Side-chain requirements of a minibinder against a Rieske domain

The surface that the binder covers is a patch of strands and adjoining loops on a Rieske domain-containing protein from Burkholderiaceae. It mixes methionines and branched hydrophobic residues with arginines and asparagines. All structures here are computed models of target and binder together, and every binding outcome is a prediction drawn from them, not a measurement.

The target sequence is: MSDIKCTDNVKSWARVDGLSSSATAFPAVAKIGDLRVVILDTGNGLRGVELACPHMKAPMSNGIMMGQGTMVRCPKHNFIFRLSDGKGVNCVGLNLKVYEVRRDGDGVEVLV

The 90-residue minibinder starts as: QYYLYFSNFEKARKILMKLLKKLSRESRRKLIEELKGIGLDKDTYIVLSESIKQKDYPVFLHLYKYLIKEGKYEKVEKIFRILISLVKEQ

Co-folded model of the target and the binder:
């Protein structure tokens, strides 16, 4: 019997309790253990961002979609982040953590 | 001379806000069109364009300041000159 030691960085899909792919109004906050992820409906699929803006921890659940679903703006200080990679558009060295999200049956899953 | 005004945000901010607030609807449309031609990256252009359409001038000014911080002085000068020209033509 051998232990597999290379799974420490393996991401997996986590089902979000209490969310329905058909009934939930987005944005919605997903709780996965201690992790809080805001799930956004971009118009071209679902995307996740961390709840706390990297600047001053403002809740990104209040974020404003821009660029037809390609960017999100924190309303506190108007920092804007790309949803594809989380990179700041108008800020140096600030990045918003982003997550892949999928619909799976009636459920919603986040890659963590 | 004028380059120092364009790239000094503290001096430019009040002038920029006055110019932006004077723009007619047609001048805002013209501004969006002219910004296509000054070599902005796609994301910067999208943010500027949407801020102009929505008259969200604090966001416009934040991006202007960011361009100065990134050393994009030629682009900042072009934006400033376009604004002056559009207001004068009204």
């Amino acid at each position: 019997m051998s232990d597999i030691k290379c799974t420490d960085n393996v991401k997996s899909w986590a089902r979000v309790d209490g969310l329905s792919s058909s009934a939930t109004a987005f944005p919605a906050v997903a709780k996965i253990g201690d992790l809080r992820v805001v799930i956004l409906d971009t118009g071209n699929g679902l995307r996740g961002v961390e709840l706390a803006c990297p600047h001053m921890k403002a809740p990104m659940s209040n974020g404003i979609m821009m660029g037809q679903g390609t960017m999100v703006r924190c309303p506190k200080h108007n920092f804007i982040f790309r949803l594809s990679d989380g990179k700041g558009v108008n800020c140096v060295g600030l990045n918003l953590k982003v997550y892949e999200v999928r619909r799976d049956g009636d459920g919603v899953e986040v890659l963590v | 001379q004028y380059y120092l005004y364009f790239s000094n945000f503290e001096k430019a901010r009040k002038i920029l806000m006055k110019l932006l607030k004077k723009l007619s609807r047609e001048s805002r449309r013209k501004l969006i069109e002219e910004l296509k031609g000054i070599g902005l990256d796609k994301d910067t252009y999208i943010v500027l364009s949407e801020s102009i359409k929505q008259k969200d001038y604090p966001v416009f000014l934040h991006l202007y300041k960011y361009l100065i911080k990134e050393g994009k002085y030629e682009k900042v000068e072009k934006i400033f000159r376009i604004l002056i020209s559009l207001v004068k033509e009204q």

On the target, the strands contribute M66, M71, R73, N78, I80 and R82, and the loops G67, H77, V89, N90 and V92. Every substitution is made in the binder, and each design is built from and compared with the incumbent, the best design so far. The first incumbent is the starting sequence, which the modelling cannot place reliably on the target.

V47F, in helix 4, is predicted to impair binding. Phenylalanine adds aromatic bulk, but neither version has a dependable placement, so contacts cannot explain the decline. The starting sequence remains the incumbent.

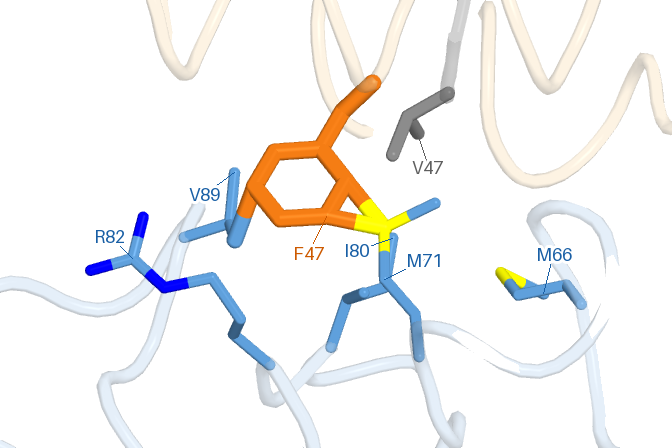
V47F near target M66, M71, I80, R82 and V89, with the old side chain gray, the new one orange and target residues blue. Here and below, any dashes link polar atoms that lie close in one sampled model; the text counts only contacts that most of the models share.

Combining D43Q and E50F in helix 4 with L63Y in helix 5 is predicted to destabilize the complex. The design removes two negative charges and adds two aromatic rings. Its placement is still uncertain, no single cause can be identified, and all three are dropped.

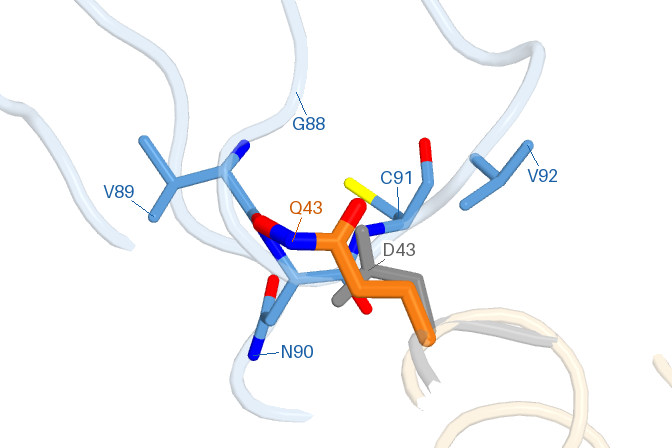
D43Q near target V89, N90 and V92, with the old binder laid onto the new pose.

T44V, E50D and H62A together are predicted to improve binding. The binder now has a well-defined position, in which its D50 hydrogen-bonds to the backbone of target G67, its V44 grazes target V89, and its A62 lies lightly against target N78 and N90. A short carboxylate suits an exposed backbone amide, and alanine may allow a closer approach than histidine, but their contributions cannot be separated. This design becomes the incumbent.

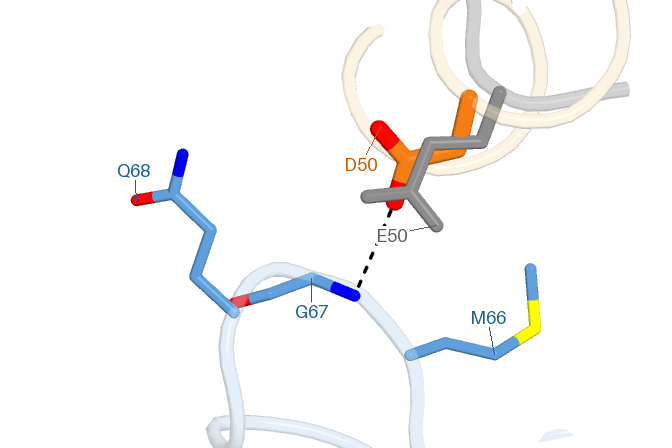
E50D beside target M66, G67 and Q68.

With V47E, the complex is predicted to be greatly destabilized. The incumbent's valine rests against target M71 and I80, whereas the variant has no reliable placement. Burying a carboxylate among these hydrophobic side chains would probably cost hydration with little in return, and valine is kept.

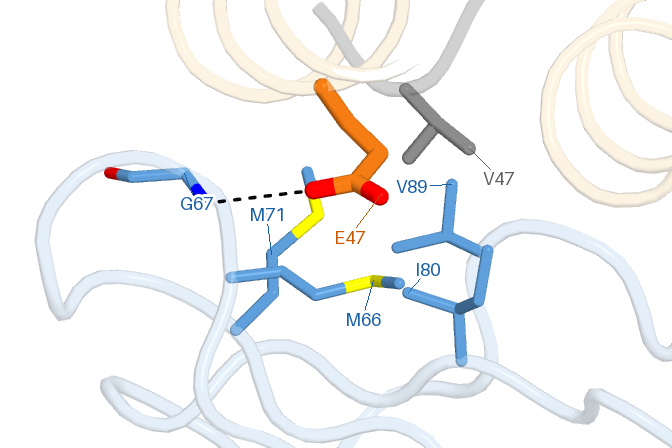
V47E among target M66, G67, M71, I80 and V89.

A62W, in helix 5, is predicted to impair binding severely. Alanine only brushes target N78 and N90, and with tryptophan the defined arrangement is lost. The light contact seems to reflect a narrow gap with no room for an indole ring, so alanine stays.

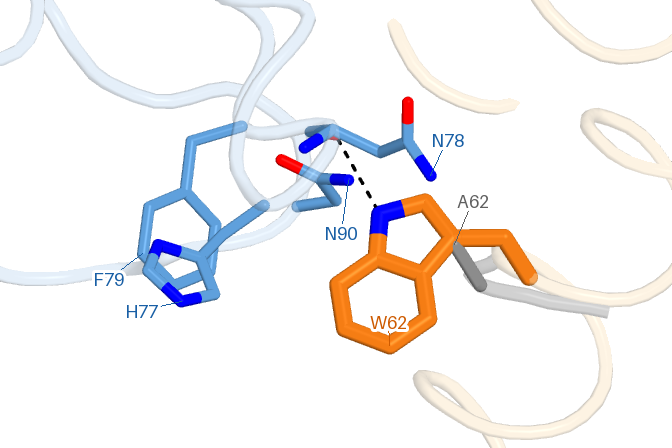
A62W near target H77, N78, F79 and N90.

For V47A, the prediction is a large improvement in binding. Where valine pressed against target M71 and I80, alanine just reaches them and target M66. Elsewhere, binder D50 gains packing against target M66, and binder L63 against target I80. The smaller side chain plausibly lets both helices settle closer, which would also fit the poorer predictions for phenylalanine and glutamate. A47 enters the incumbent.

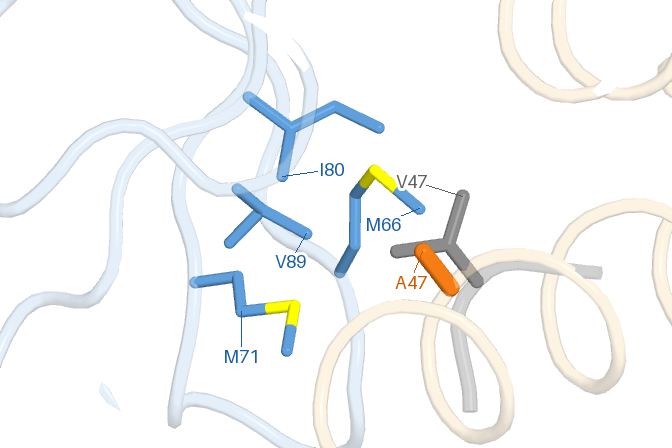
V47A facing target M66, M71, I80 and V89.

L63Q is predicted to destabilize the complex sharply. Leucine lies against target I80 and N90, while the glutamine variant cannot be positioned with confidence. An amide of similar size is probably a poor partner for the hydrocarbon of I80, and the substitution is discarded.

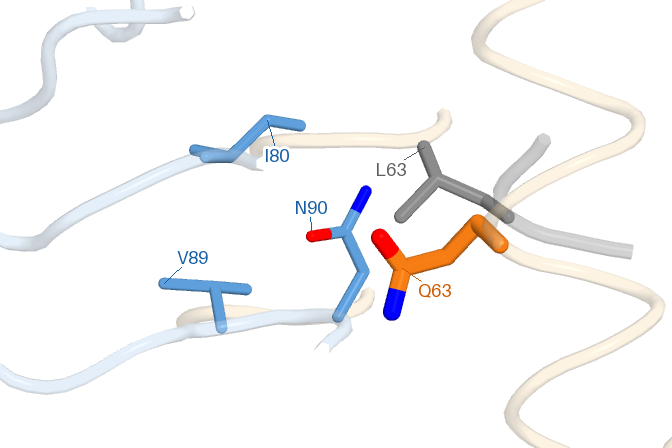
L63Q beside target I80, V89 and N90.

P58Y, Y66I and E70G, all in helix 5, are jointly predicted to impair binding greatly. In the incumbent, Y66 leans on target N90 and V92, while P58 skims target N78 and E70 skims target V92. The variant has no settled position. New bulk at 58, altered shape at 66 or helix flexibility at 70 could each contribute, and none is retained.

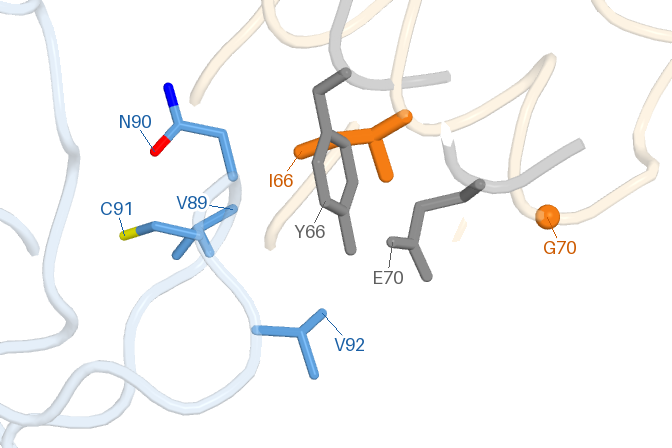
Y66I and E70G near target V89, N90, C91 and V92.

A design bearing V59A, L63N and E70R is predicted to destabilize the complex substantially. Binder V59 had packed against target R73, L63 against target I80 and N90, and E70 lightly against target V92, but no dependable interface remains. A polar residue at 63 is a reasonable suspect given L63Q, although it is not isolated here. The incumbent stands.

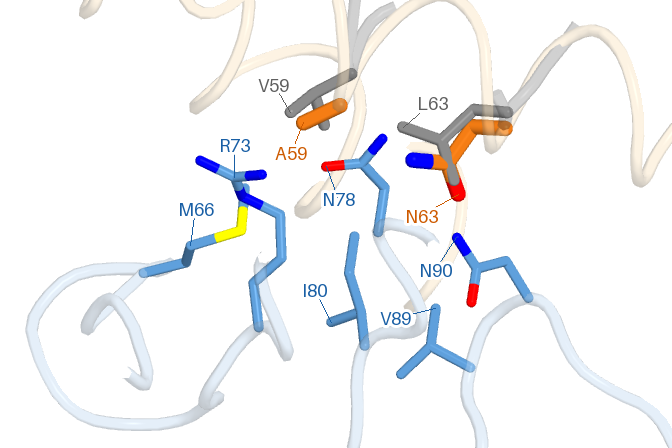
V59A and L63N with target M66, R73, N78, I80, V89 and N90.

Introducing E10K, D56E and L63I is predicted to stabilize the complex. Position 10, in helix 2, makes no lasting target contact with either residue. Loop position 56 keeps its salt bridge to target R73, and isoleucine at 63 keeps the contact with target I80 while giving up that with N90. The interface chemistry is largely conserved, and the contacts do not reveal the source of the gain. All three are carried forward.

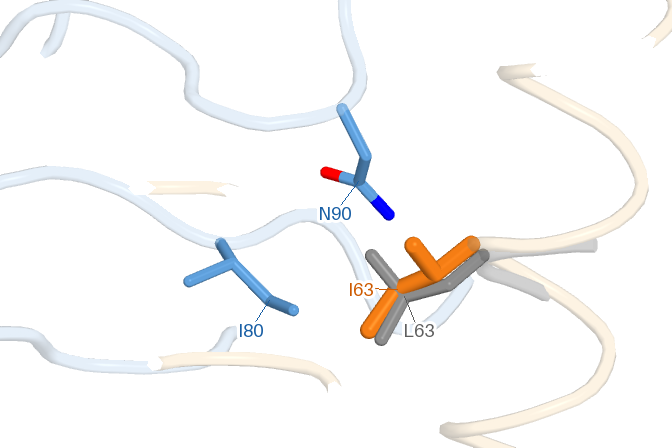
L63I next to target I80 and N90.

Y66G is predicted to improve binding. The tyrosine in this incumbent rests on target N90, which glycine only grazes. A gain from less contact is unexpected, especially as glycine usually weakens a helix. Removing the ring may ease crowding against the target loop, though the contacts do not establish this. G66 is adopted.

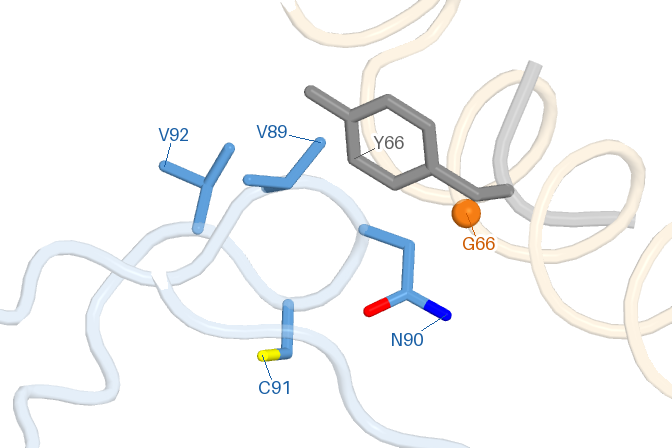
Y66G beside target V89, N90, C91 and V92.

E56S leaves predicted binding essentially unchanged. Glutamate forms a salt bridge with target R73, whereas serine has no persistent partner. The ion pair seems to contribute little, perhaps because water competes for both charges. The incumbent keeps E56.

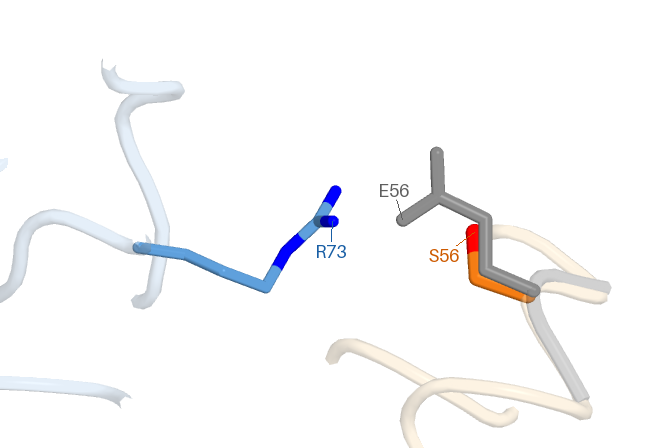
E56S and target R73.

A47W is predicted to cause a large loss of stability in the complex. Alanine makes light contact with target M66, M71, I80 and V89, and the tryptophan variant has no trustworthy placement. Although these neighbours are hydrophobic, the space between them and the helix appears too shallow for a ring. Alanine is retained.

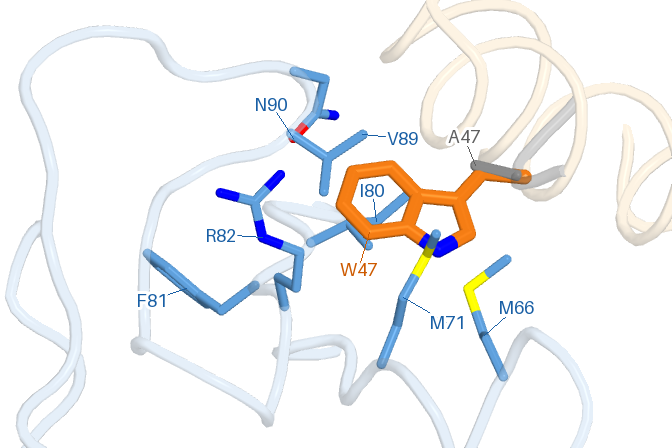
A47W among target M66, M71, I80 and V89, with the variant laid onto the earlier design's pose.

D43L, A47V and P58H in combination are predicted to impair binding markedly. The incumbent's D43 lies against target M71 and V89 and forms a salt bridge with target R82, which leucine cannot do. Valine restores the bulk whose removal helped earlier, and histidine enlarges a residue that just meets target N78. The binder's position becomes uncertain, the responsibility cannot be apportioned, and the set is rejected.

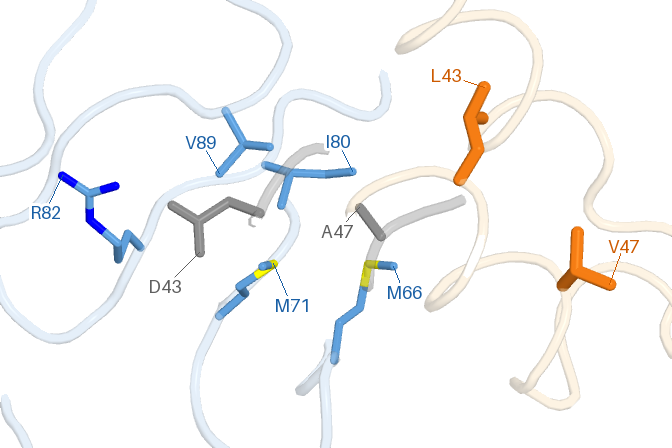
D43L and A47V near target M66, M71, I80, R82 and V89, with the variant laid onto the earlier design's pose.

With A47G, E56D and E70R, the complex is predicted to be destabilized. Glycine still brushes target M66 and M71 but no longer reaches I80 or V89, and binder D43 loses its packing against target M71. D56 preserves the salt bridge to target R73, while R70 keeps contact with target V92 and adds a hydrogen bond to the backbone of target G88. Losing the methyl group at 47 may outweigh that new bond, but no design tests it alone. The incumbent is unchanged.

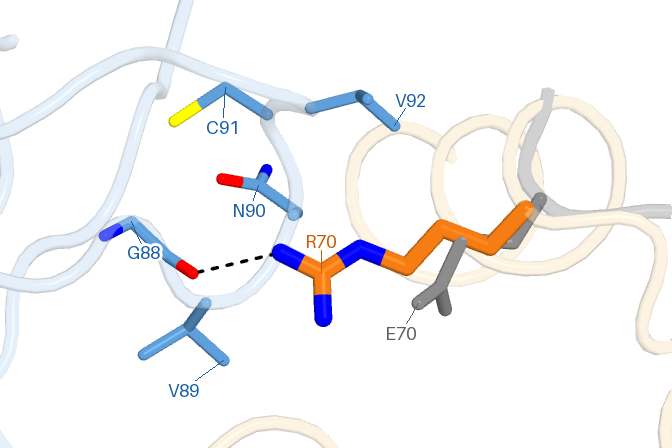
E70R along target G88, V89, N90, C91 and V92.

A62Y, I63Q and E70L are together predicted to impair binding severely. In the incumbent, the backbone of A62 hydrogen-bonds to target N90, I63 meets target I80 and E70 meets target V92. The variant cannot be placed reliably. A ring at 62 and glutamine at 63 each fared badly alone, so either might suffice, and little can be inferred about L70. None is kept.

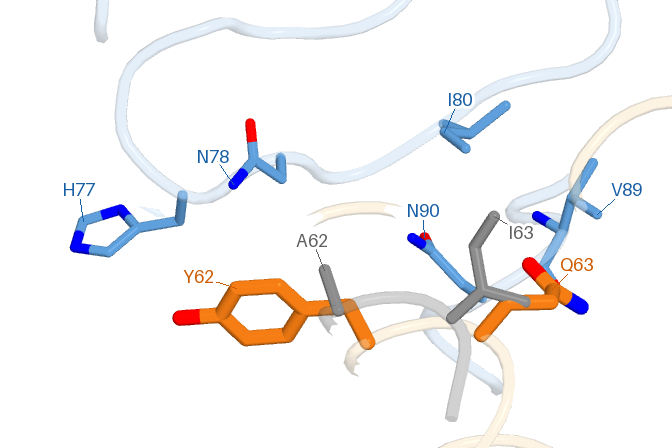
A62Y and I63Q near target H77, N78, I80, V89 and N90.

V44L, D50Y and E70W as a set are predicted to destabilize the complex. Leucine makes fuller contact with target V89 than valine did, and tryptophan maintains contact with target V92. Tyrosine still lies against target M66 but lacks the aspartate's hydrogen bond to the backbone of target G67. That loss is a plausible, unisolated cause, and the incumbent is retained.

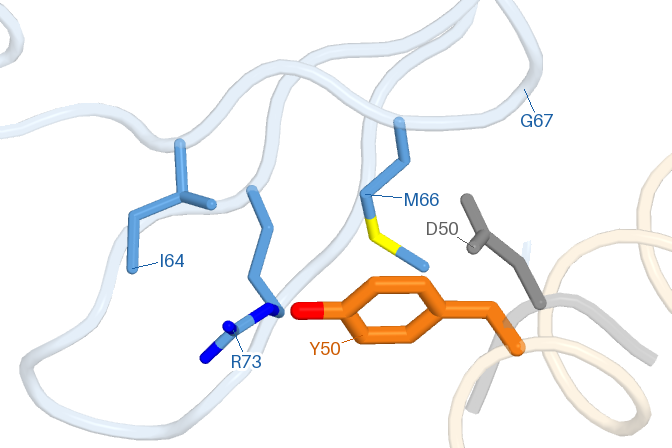
D50Y beside target I64, M66, G67 and R73.

The best design overall is the one produced by Y66G, which also carries E10K, T44V, V47A, E50D, D56E, H62A and L63I. It has a confidently modelled interface and is predicted to bind far better than the starting sequence.

Its sequence is: QYYLYFSNFKKARKILMKLLKKLSRESRRKLIEELKGIGLDKDVYIALSDSIKQKEYPVFLAIYKGLIKEGKYEKVEKIFRILISLVKEQ

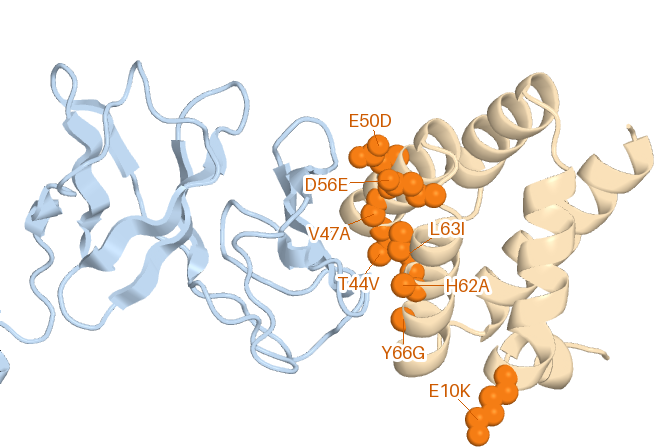
The final complex, with the target pale blue, the binder pale orange and side chains that differ from the start as orange spheres.

The predictions favor a binder that lays helices 4 and 5 close to this surface. In helix 4, D43 pairs with target R82 and contacts M71 and V89, I46 covers target M71, and the short acid D50 meets target M66 and the backbone of G67. In helix 5, V59 rests on target R73, I63 on target I80 and E70 on target V92, while the backbone of A62 bonds to target N90. Apart from position 63, the side-chain preferences of 43, 46, 50, 59 and 70 are not tested singly, and the acid at binder position 56 appears dispensable.

The clearest predicted preferences are for alanine at binder positions 47 and 62, an aliphatic side chain at 63, and glycine over tyrosine at 66. They argue against rings at 47 or 62, a negative charge at 47 and polar amides at 63. On this target, a lightly touching residue need not mark space to be filled.